The target was a cupin domain-containing protein from Halobacteria.

Target sequence: METIQFDALELDAVEQDDPNAHWLAGFPFSSDRPGETTMESTDYTVVYNELDPGAHIGTHRDGSDELLIVLAGTVEAVVGSETATVDAGTLTVIPADTDHTVRNIGSETARMVGLFGAAPVDSTFESEPTLSDGD

Starting nanobody, numbered sequentially along the chain: EVQLLESGGGEVQPGGSLRLSCAASGFTFSDYYMSWYRQAPGKQREWVSHILDNGFTFYAESVKGRFTISRDNAKNTLYLQMSSLRAEDTAVYYCARLPEVSFGGPDVWGQGTLVTVKP

Co-folded model of the target and the binder:
């Protein structure tokens, strides 16, 4: 049995040209980082994200369906032509190859998990996501 | 000395395919996120694709479905498989290493390899 504490993950910082497009991303199934499992997954991908108030994940689409679970905070999700406000305890299905963005419209850090039924997942972004291995 | 050396560029007809390679040396390749960029004559360099150390791939919208980034950590080599090439894909293609600890885009660049798609 393996357990992962999202608070213990080493997070990558992601930014885009839009100064409001920035987020933190963690990858629980990645070797060699604190708080991660070395267990390989060929069936699923899990991504943990944090968003500061007012920040968003820029428009993108993924090669697999995403199950987006909000753990804390309140976000606005735009999926294709649909818009919804989503808060803690909500699971949202984002179909594969569908443009979407997520914005934190609350006053606290939003914490979210994306679960994909494929490993690895490819993503297509409108604007380059600039990545670093956090601090 | 940290080095990135691209190869595999050349001339191709529209709809054709090329595979670019980037040989990396002087650093622990498997620890780094890697990228391809391109620069057409008279234009700014633009992002093409990233690949993370865990295998995640990110693509610019202009190349999705036509280009595939991959890596072979045992050979310290980054690849870009290009298919369904178009005239607008004509550019110098650069292999790049993303920084470990800071933003600002790539910290190491290759010298580039020219891809020409004939009109």
């Amino acid at each position: 049995m393996e357990t992962i504490q999202f608070d213990a993950l080493e997070l990558d910082a992601v930014e885009q040209d839009d100064p409001n497009a920035h987020w933190l991303a963690g990858f629980p199934f990645s070797s060699d980082r604190p708080g991660e499992t070395t267990m390989e997954s060929t069936d699923y991908t899990v991504v943990y994200n944090e968003l500061d108030p007012g920040a968003h994940i820029g428009t993108h689409r993924d090669g697999s369906d995403e199950l987006l679970i909000v753990l804390a905070g309140t976000v606005e999700a735009v999926v294709g032509s649909e818009t919804a406000t989503v808060d803690a305890g909500t699971l949202t299905v984002i179909p594969a190859d569908t443009d979407h963005t997520v914005r934190n419209i609350g006053s606290e850090t939003a914490r979210m998990v994306g679960l994909f039924g494929a490993a690895p997942v490819d993503s297509t972004f409108e604007s380059e996501p600039t990545l670093s291995d956090g601090d | 000395e940290v080095q990135l050396l691209e190869s595999g560029g050349g001339e191709v007809q529209p709809g054709g395919s090329l595979r670019l390679s980037c040989a990396a040396s002087g650093f622990t390749f498997s620890d780094y996120y890697m990228s391809w960029y391109r620069q057409a004559p008279g234009k700014q360099r633009e992002w093409v694709s990233h690949i993370l150390d865990n295998g995640f791939t990110f693509y610019a919208e202009s190349v999705k479905g036509r280009f595939t980034i991959s890596r072979d950590n045992a050979k310290n080599t980054l690849y870009l498989q290009m298919s369904s090439l178009r005239a607008e894909d004509t550019a110098v293609y650069y292999c790049a290493r993303l920084p470990e600890v800071s933003f600002g885009g790539p910290d190491v660049w290759g010298q580039g390899t020219l891809v020409t798609v004939k009109p």

Every structure and every effect on binding below was computed rather than measured.

## Trial 1: binder Phe103

The short version for serine in place of Phe103: likely better binding, by prediction. This CDR3 phenylalanine had rested against the target's Ala13, Glu15, Thr130 and Ser132, whereas serine found no lasting partner. Elsewhere, binder Phe58 gained contact with target Leu131, so removing the ring may have let the interface settle differently. This design became the reference.

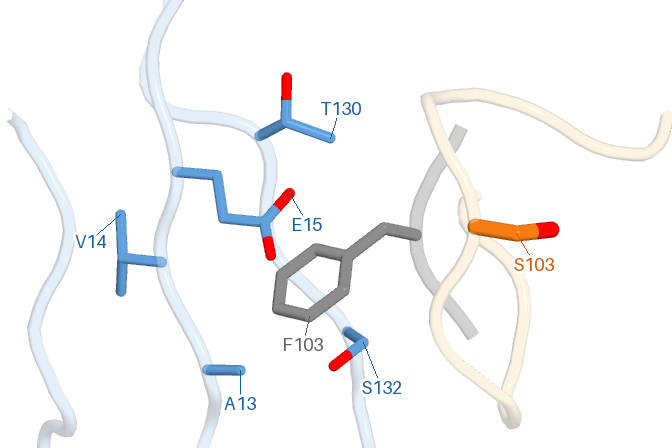
Serine (orange) in place of Phe103 (gray), with target Ala13, Glu15, Thr130 and Ser132 in blue. Here and below, any dashes link polar atoms that lie close in one sampled model; the text follows the consensus of the predictions, so the two can differ.

## Trial 2: binder Tyr59

With leucine in place of Tyr59, predicted binding was about the same as for the reference, which was retained. This CDR2 position stopped packing against target Asp122 but kept its backbone hydrogen bonds to target Ser123 and Phe125. Such bonds need no particular side chain, which probably explained the tolerance.

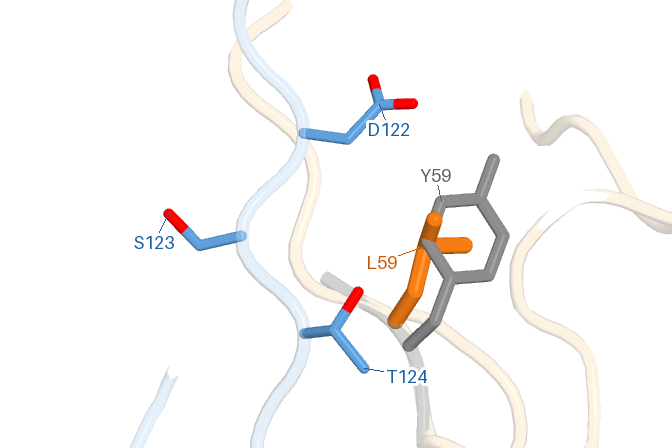
Leucine in place of Tyr59, beside target Asp122, Ser123 and Thr124.

## Trial 3: binder Tyr33

There was reason to expect that histidine in place of Tyr33 weakened binding. In CDR1, histidine preserved the hydrogen bond to target Asp12 and the contact with target Leu131, but no longer packed against Asp12. The smaller ring may have filled the space less well, and the edit was dropped.

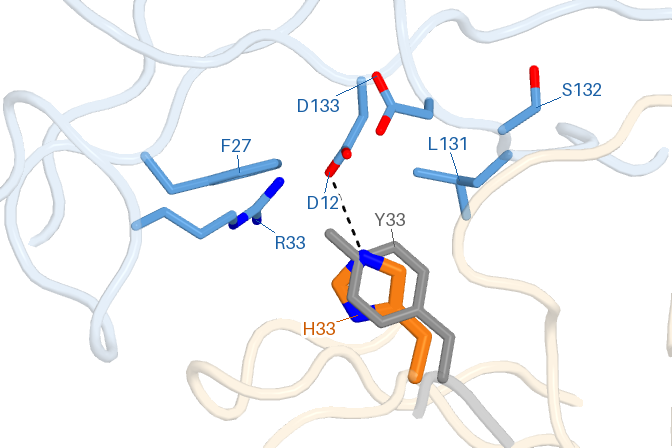
Histidine in place of Tyr33, near target Asp12, Arg33 and Leu131.

## Trial 4: binder His50

In short, for tryptophan in place of His50, the prediction was much worse binding. The CDR2 histidine had nestled against target Glu128, Pro129 and Leu131, hydrogen-bonding to the Pro129 backbone. The variant could not be placed reliably on the target, perhaps because the double ring was too bulky, and it was discarded.

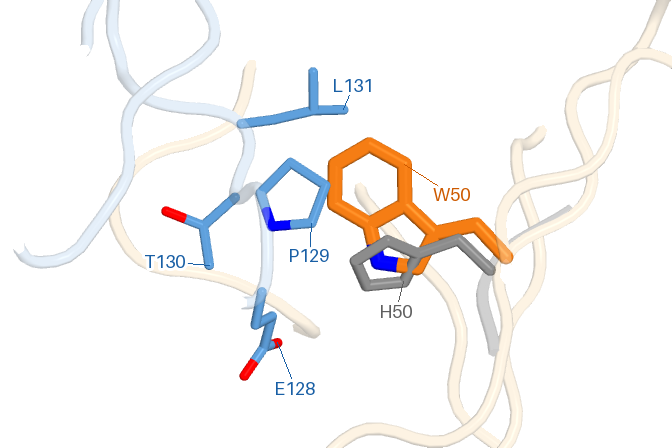
Tryptophan in place of His50, with target Glu128, Pro129 and Leu131.

## Trial 5: binder Glu100

With tyrosine in place of Glu100, modelled binding was weaker than for the reference. The CDR3 glutamate had only grazed target Asp133, and tyrosine made no consistent contact. So small a difference did not explain the result. Glutamate stayed.

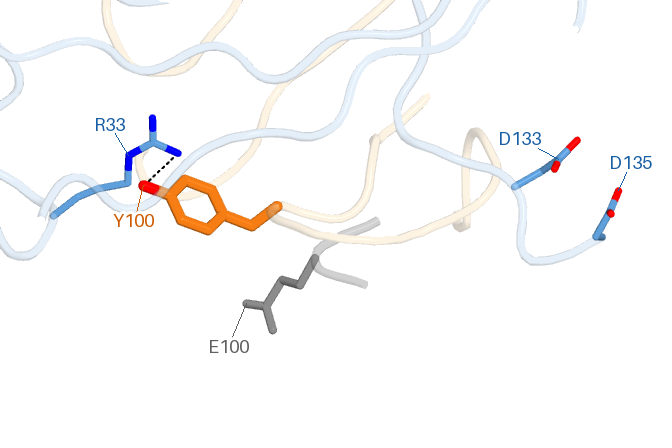
Tyrosine in place of Glu100, with target Arg33, Asp133 and Asp135.

## Trial 6: binder Phe58 and Glu100

Leucine in place of both Phe58 and Glu100 was expected to make binding neither stronger nor weaker. In CDR2, Phe58 had spanned target Ser123, Phe125, Pro129 and Leu131, while leucine reached only Phe125, perhaps enough hydrophobic contact to get by. Binder Leu100, like the glutamate, merely brushed target Asp133. Neither edit was kept.

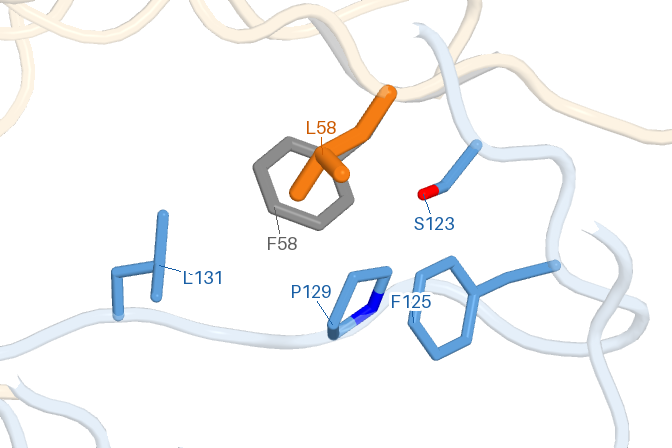
Leucine in place of Phe58, with target Ser123, Phe125, Pro129 and Leu131.

## Trial 7: binder Gly104

The short version for proline in place of Gly104: no predicted change in binding. Both residues only skimmed target Thr130. Proline restricts the backbone far more than glycine, so flexibility at this point in CDR3 seemed to matter little. The reference stood.

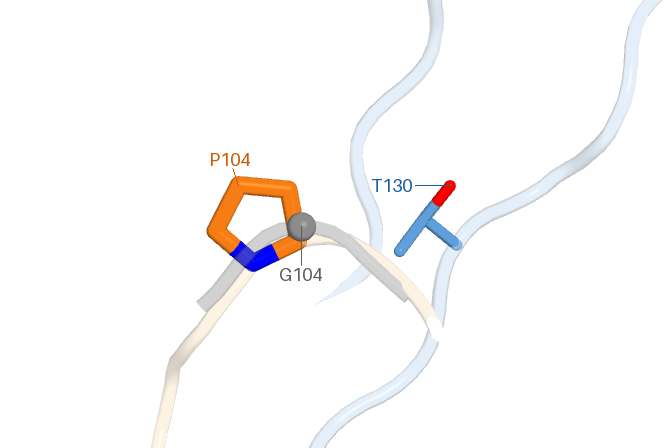
Proline in place of Gly104, near target Thr130.

## Trial 8: binder Phe58

With aspartate in place of Phe58, computed binding was far weaker than for the reference. No dependable bound arrangement emerged, and the edit was rejected. The ring had covered a largely nonpolar patch including target Phe125, Pro129 and Leu131. Unlike leucine, aspartate would presumably have had to shed water there with nothing to balance its charge.

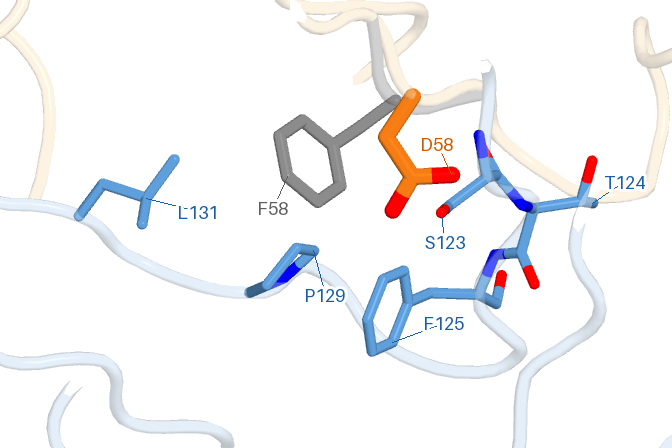
Aspartate in place of Phe58, overlaid on the reference's pose, with target Phe125, Pro129 and Leu131.

## Trial 9: binder Thr57

There was reason to expect that asparagine in place of Thr57 strengthened binding. Threonine had formed a backbone hydrogen bond with target Ser123. Asparagine kept it, added backbone pairing with target Val121 and hydrogen-bonded to target Asp122, plausibly fastening CDR2 more closely along that strand. Nearby, binder Leu52 shifted from target Phe27 to Leu131, and binder Asn54 met Phe27. This design became the reference.

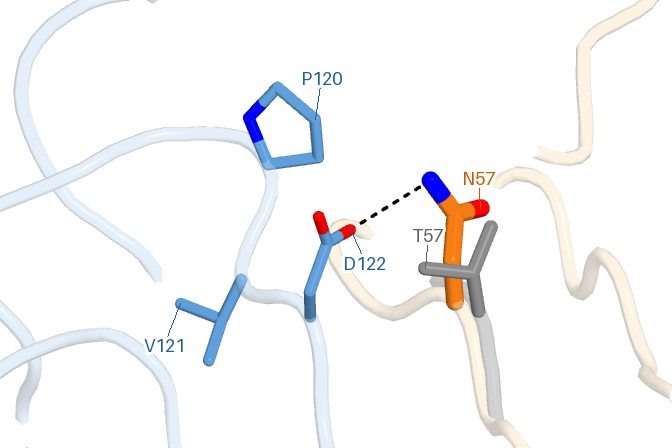
Asparagine in place of Thr57, beside target Pro120, Val121 and Asp122.

## Trial 10: binder Ser30 and Asn54

In short, for lysine in place of Ser30 and histidine in place of Asn54, the prediction was better binding. In CDR1, serine had hardly reached target Asp32, whereas the long, positive lysine formed a salt bridge with it. In CDR2, histidine retained asparagine's contact with target Phe27, added packing against target Ser30 and Arg33, and hydrogen-bonded to that serine. Either edit could have supplied the gain, and both entered the reference.

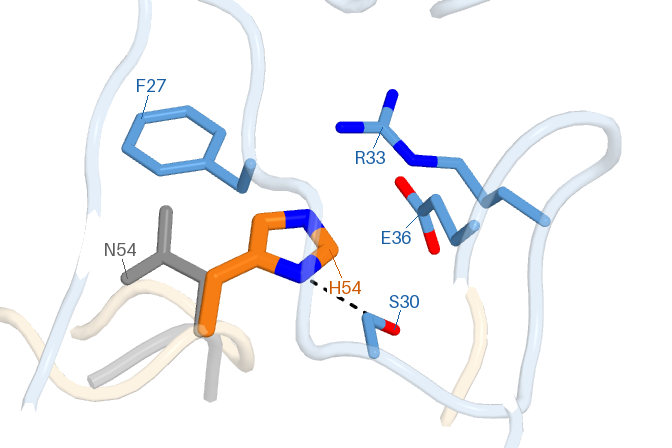
Histidine in place of Asn54, with target Phe27, Ser30, Arg33 and Glu36.

## Trial 11: binder His54 and Ser103

With asparagine in place of His54 and phenylalanine in place of Ser103, predicted binding was weaker than for the reference. Asparagine held only target Phe27, while phenylalanine again lay against target Ala13, Glu15 and Ser132. Binder Lys30 also lost its salt bridge. Both edits restored starting residues, their effects could not be separated here, and neither was kept.

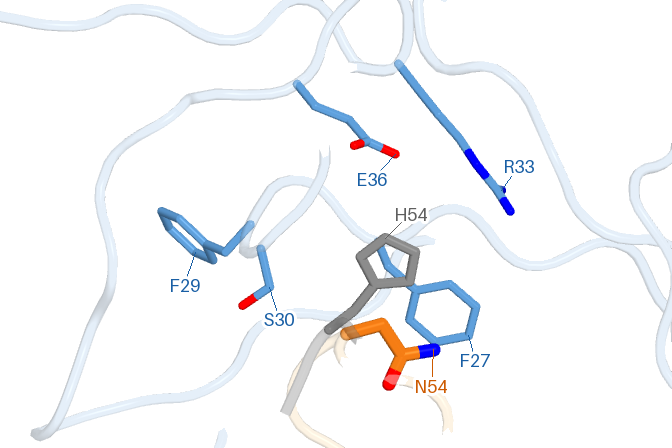
Asparagine in place of His54, with target Phe27, Ser30 and Arg33.

## Trial 12: binder Asn57

Leucine in place of Asn57 was expected to leave binding about where it was. It traded the hydrogen bond to target Asp122 for packing against target Pro120 and Asp122, while preserving backbone bonds to target Val121 and Ser123. That shared pairing, more extensive than threonine's, may have mattered more than side-chain polarity. Asparagine stayed.

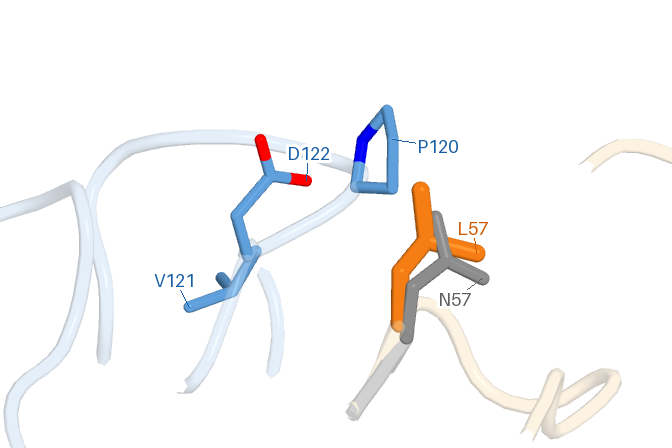
Leucine in place of Asn57, beside target Pro120, Val121 and Asp122.

## Trial 13: binder Phe58 and Tyr59

The short version for glycine in place of Phe58 and leucine in place of Tyr59: much worse predicted binding. Glycine abandoned target Phe125, Pro129 and Leu131, and binder His50 lost its hydrogen bond to Pro129. Leucine kept tyrosine's contacts and had been tolerated alone in trial 2, so the missing Phe58 ring was the likelier cause. Both edits were discarded.

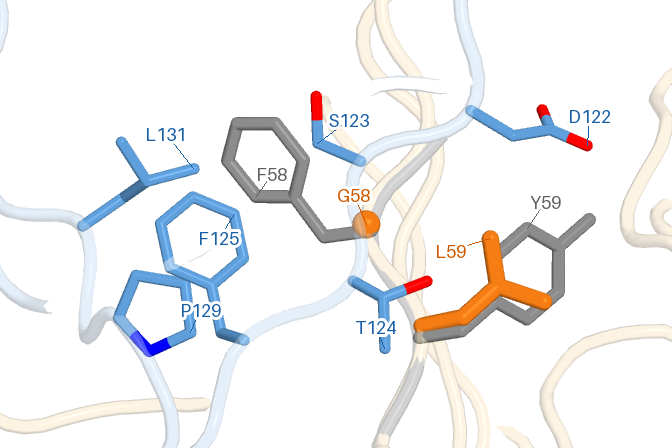
Glycine in place of Phe58 and leucine in place of Tyr59, with target Ser123, Phe125, Pro129 and Leu131.

## Trial 14: binder Asp53

With isoleucine in place of Asp53, modelled binding roughly matched the reference. The CDR2 aspartate had sat near the likewise negative target Asp32. Isoleucine removed that pairing and leaned on target Arg33, but binder Lys30 lost its salt bridge to Asp32. Gain and loss may have cancelled, and the reference stood.

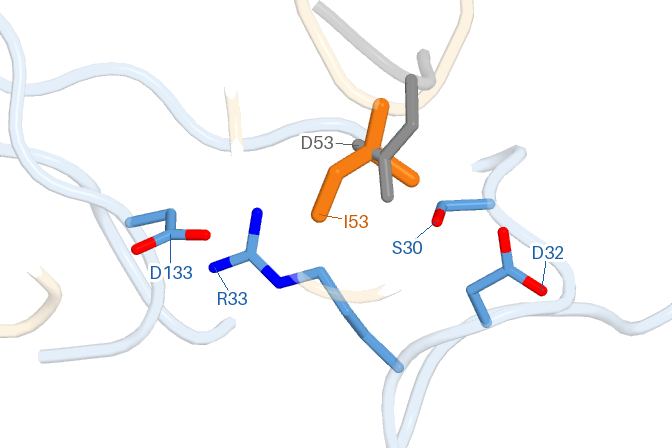
Isoleucine in place of Asp53, near target Asp32 and Arg33.

## Trial 15: binder Phe56 and Ser103

There was reason to expect that tyrosine in place of Phe56, together with isoleucine in place of Ser103, weakened binding. In CDR2, tyrosine still contacted target Phe27, Thr45 and Val47 and gained a hydrogen bond to the target's Val46 backbone, but lost target Phe116 and Val121. Isoleucine exchanged faint contacts with target Thr130 and Ser132 for another with Asp133. The hydroxyl may have suited the mostly nonpolar pocket poorly, though neither edit was tested alone. Both were dropped.

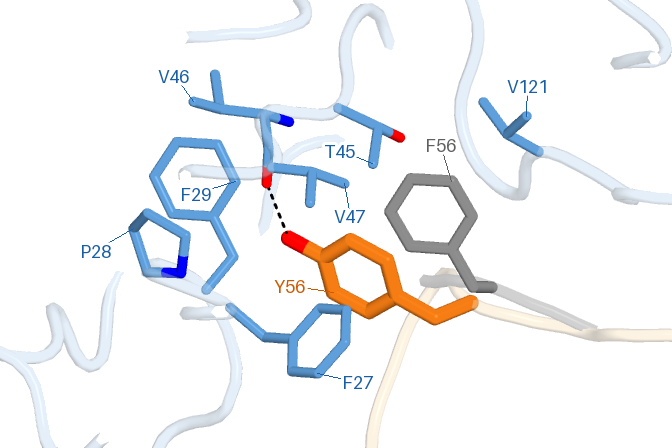
Tyrosine in place of Phe56, with target Phe27, Thr45, Val46, Val47 and Val121.

## Trial 16: binder Val101 and Ser102

In short, for isoleucine in place of Val101 and arginine in place of Ser102, the prediction was unchanged binding. Both original CDR3 residues had lightly touched target Ser132 and Asp133. Isoleucine grazed only Asp133, while arginine lay against both without forming a salt bridge. Neither edit was carried forward.

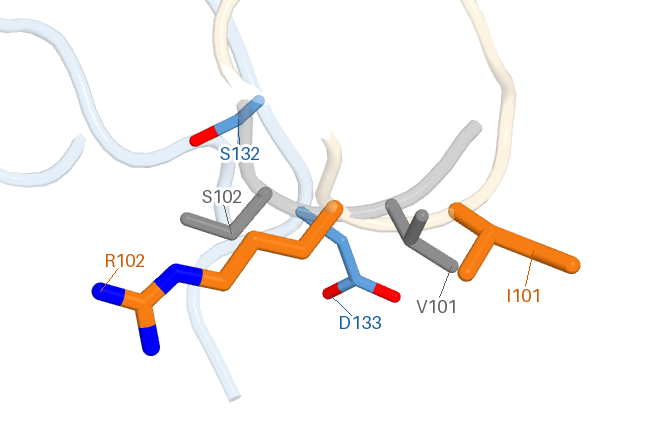
Isoleucine in place of Val101 and arginine in place of Ser102, near target Ser132 and Asp133.

## Trial 17: binder Leu52

With isoleucine in place of Leu52, computed binding was about level with the reference. This CDR2 position kept its contact with target Phe27 and added target Leu131. The two hydrophobic side chains, equal in size, appeared interchangeable, and leucine stayed.

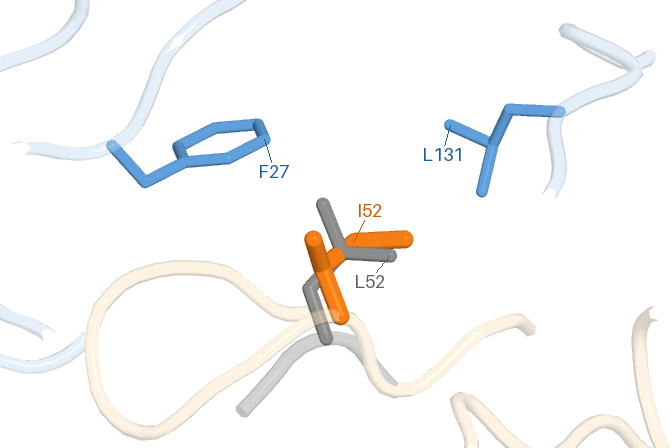
Isoleucine in place of Leu52, with target Phe27 and Leu131.

## Trial 18: binder His50

Isoleucine in place of His50 was expected to make binding neither stronger nor weaker. It gave up histidine's contacts with target Glu128 and Pro129, including the hydrogen bond, and scarcely reached target Leu131. Set beside the tryptophan result, this suggested that avoiding excess bulk mattered more than keeping those contacts. The reference was retained.

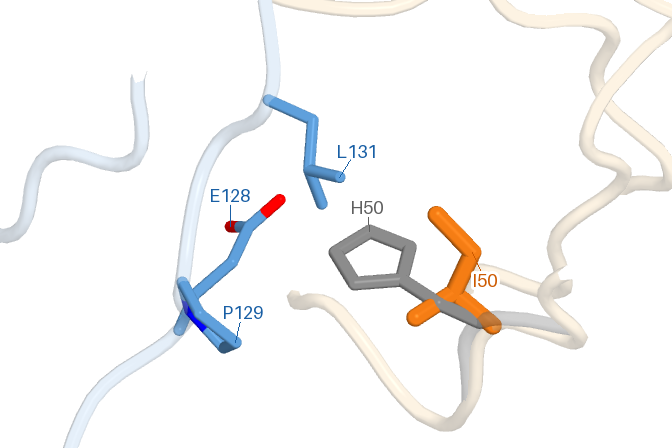
Isoleucine in place of His50, with target Glu128, Pro129 and Leu131.

## The resulting design and its lessons

The best design came from trial 10 and was predicted to bind far better than the start. It carried lysine in place of Ser30, histidine in place of Asn54, asparagine in place of Thr57 and serine in place of Phe103.

Final sequence: EVQLLESGGGEVQPGGSLRLSCAASGFTFKDYYMSWYRQAPGKQREWVSHILDHGFNFYAESVKGRFTISRDNAKNTLYLQMSSLRAEDTAVYYCARLPEVSSGGPDVWGQGTLVTVKP

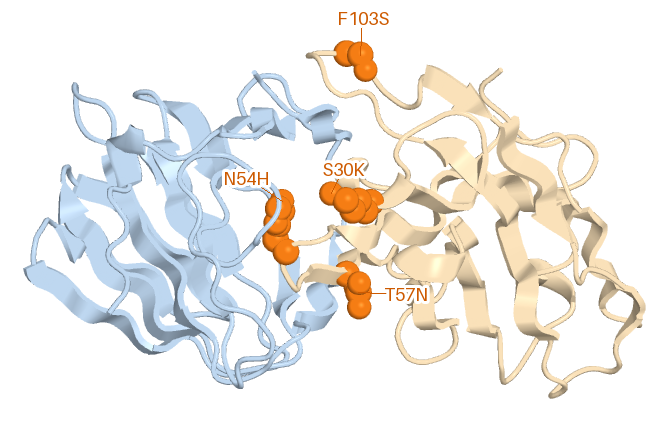
The final complex, with the target pale blue, the binder pale orange and the changed side chains as orange spheres.

The predictions favored an interface built around CDR2. Binder positions 55, 57 and 59 paired through their backbones with the target strand from Val121 to Phe125, and positions 57 and 59 each tolerated leucine. Between them, binder Phe56 filled the pocket around target Phe27 and Val47, while position 58 called for a hydrophobic side chain against target Phe125. The binder's framework residues Tyr37, Trp47, Glu61 and Lys64 added contacts but were never varied.

Around this core, the predictions favored tyrosine over histidine at binder position 33, serine over phenylalanine at 103, and Lys30 together with His54 facing the target loop around Asp32. Extra CDR3 contact brought no evident benefit. They argued against tyrosine at binder position 100, the combination of Tyr56 and Ile103 and, most strongly, tryptophan at 50 or replacing the ring at 58 with a negative charge or no side chain at all.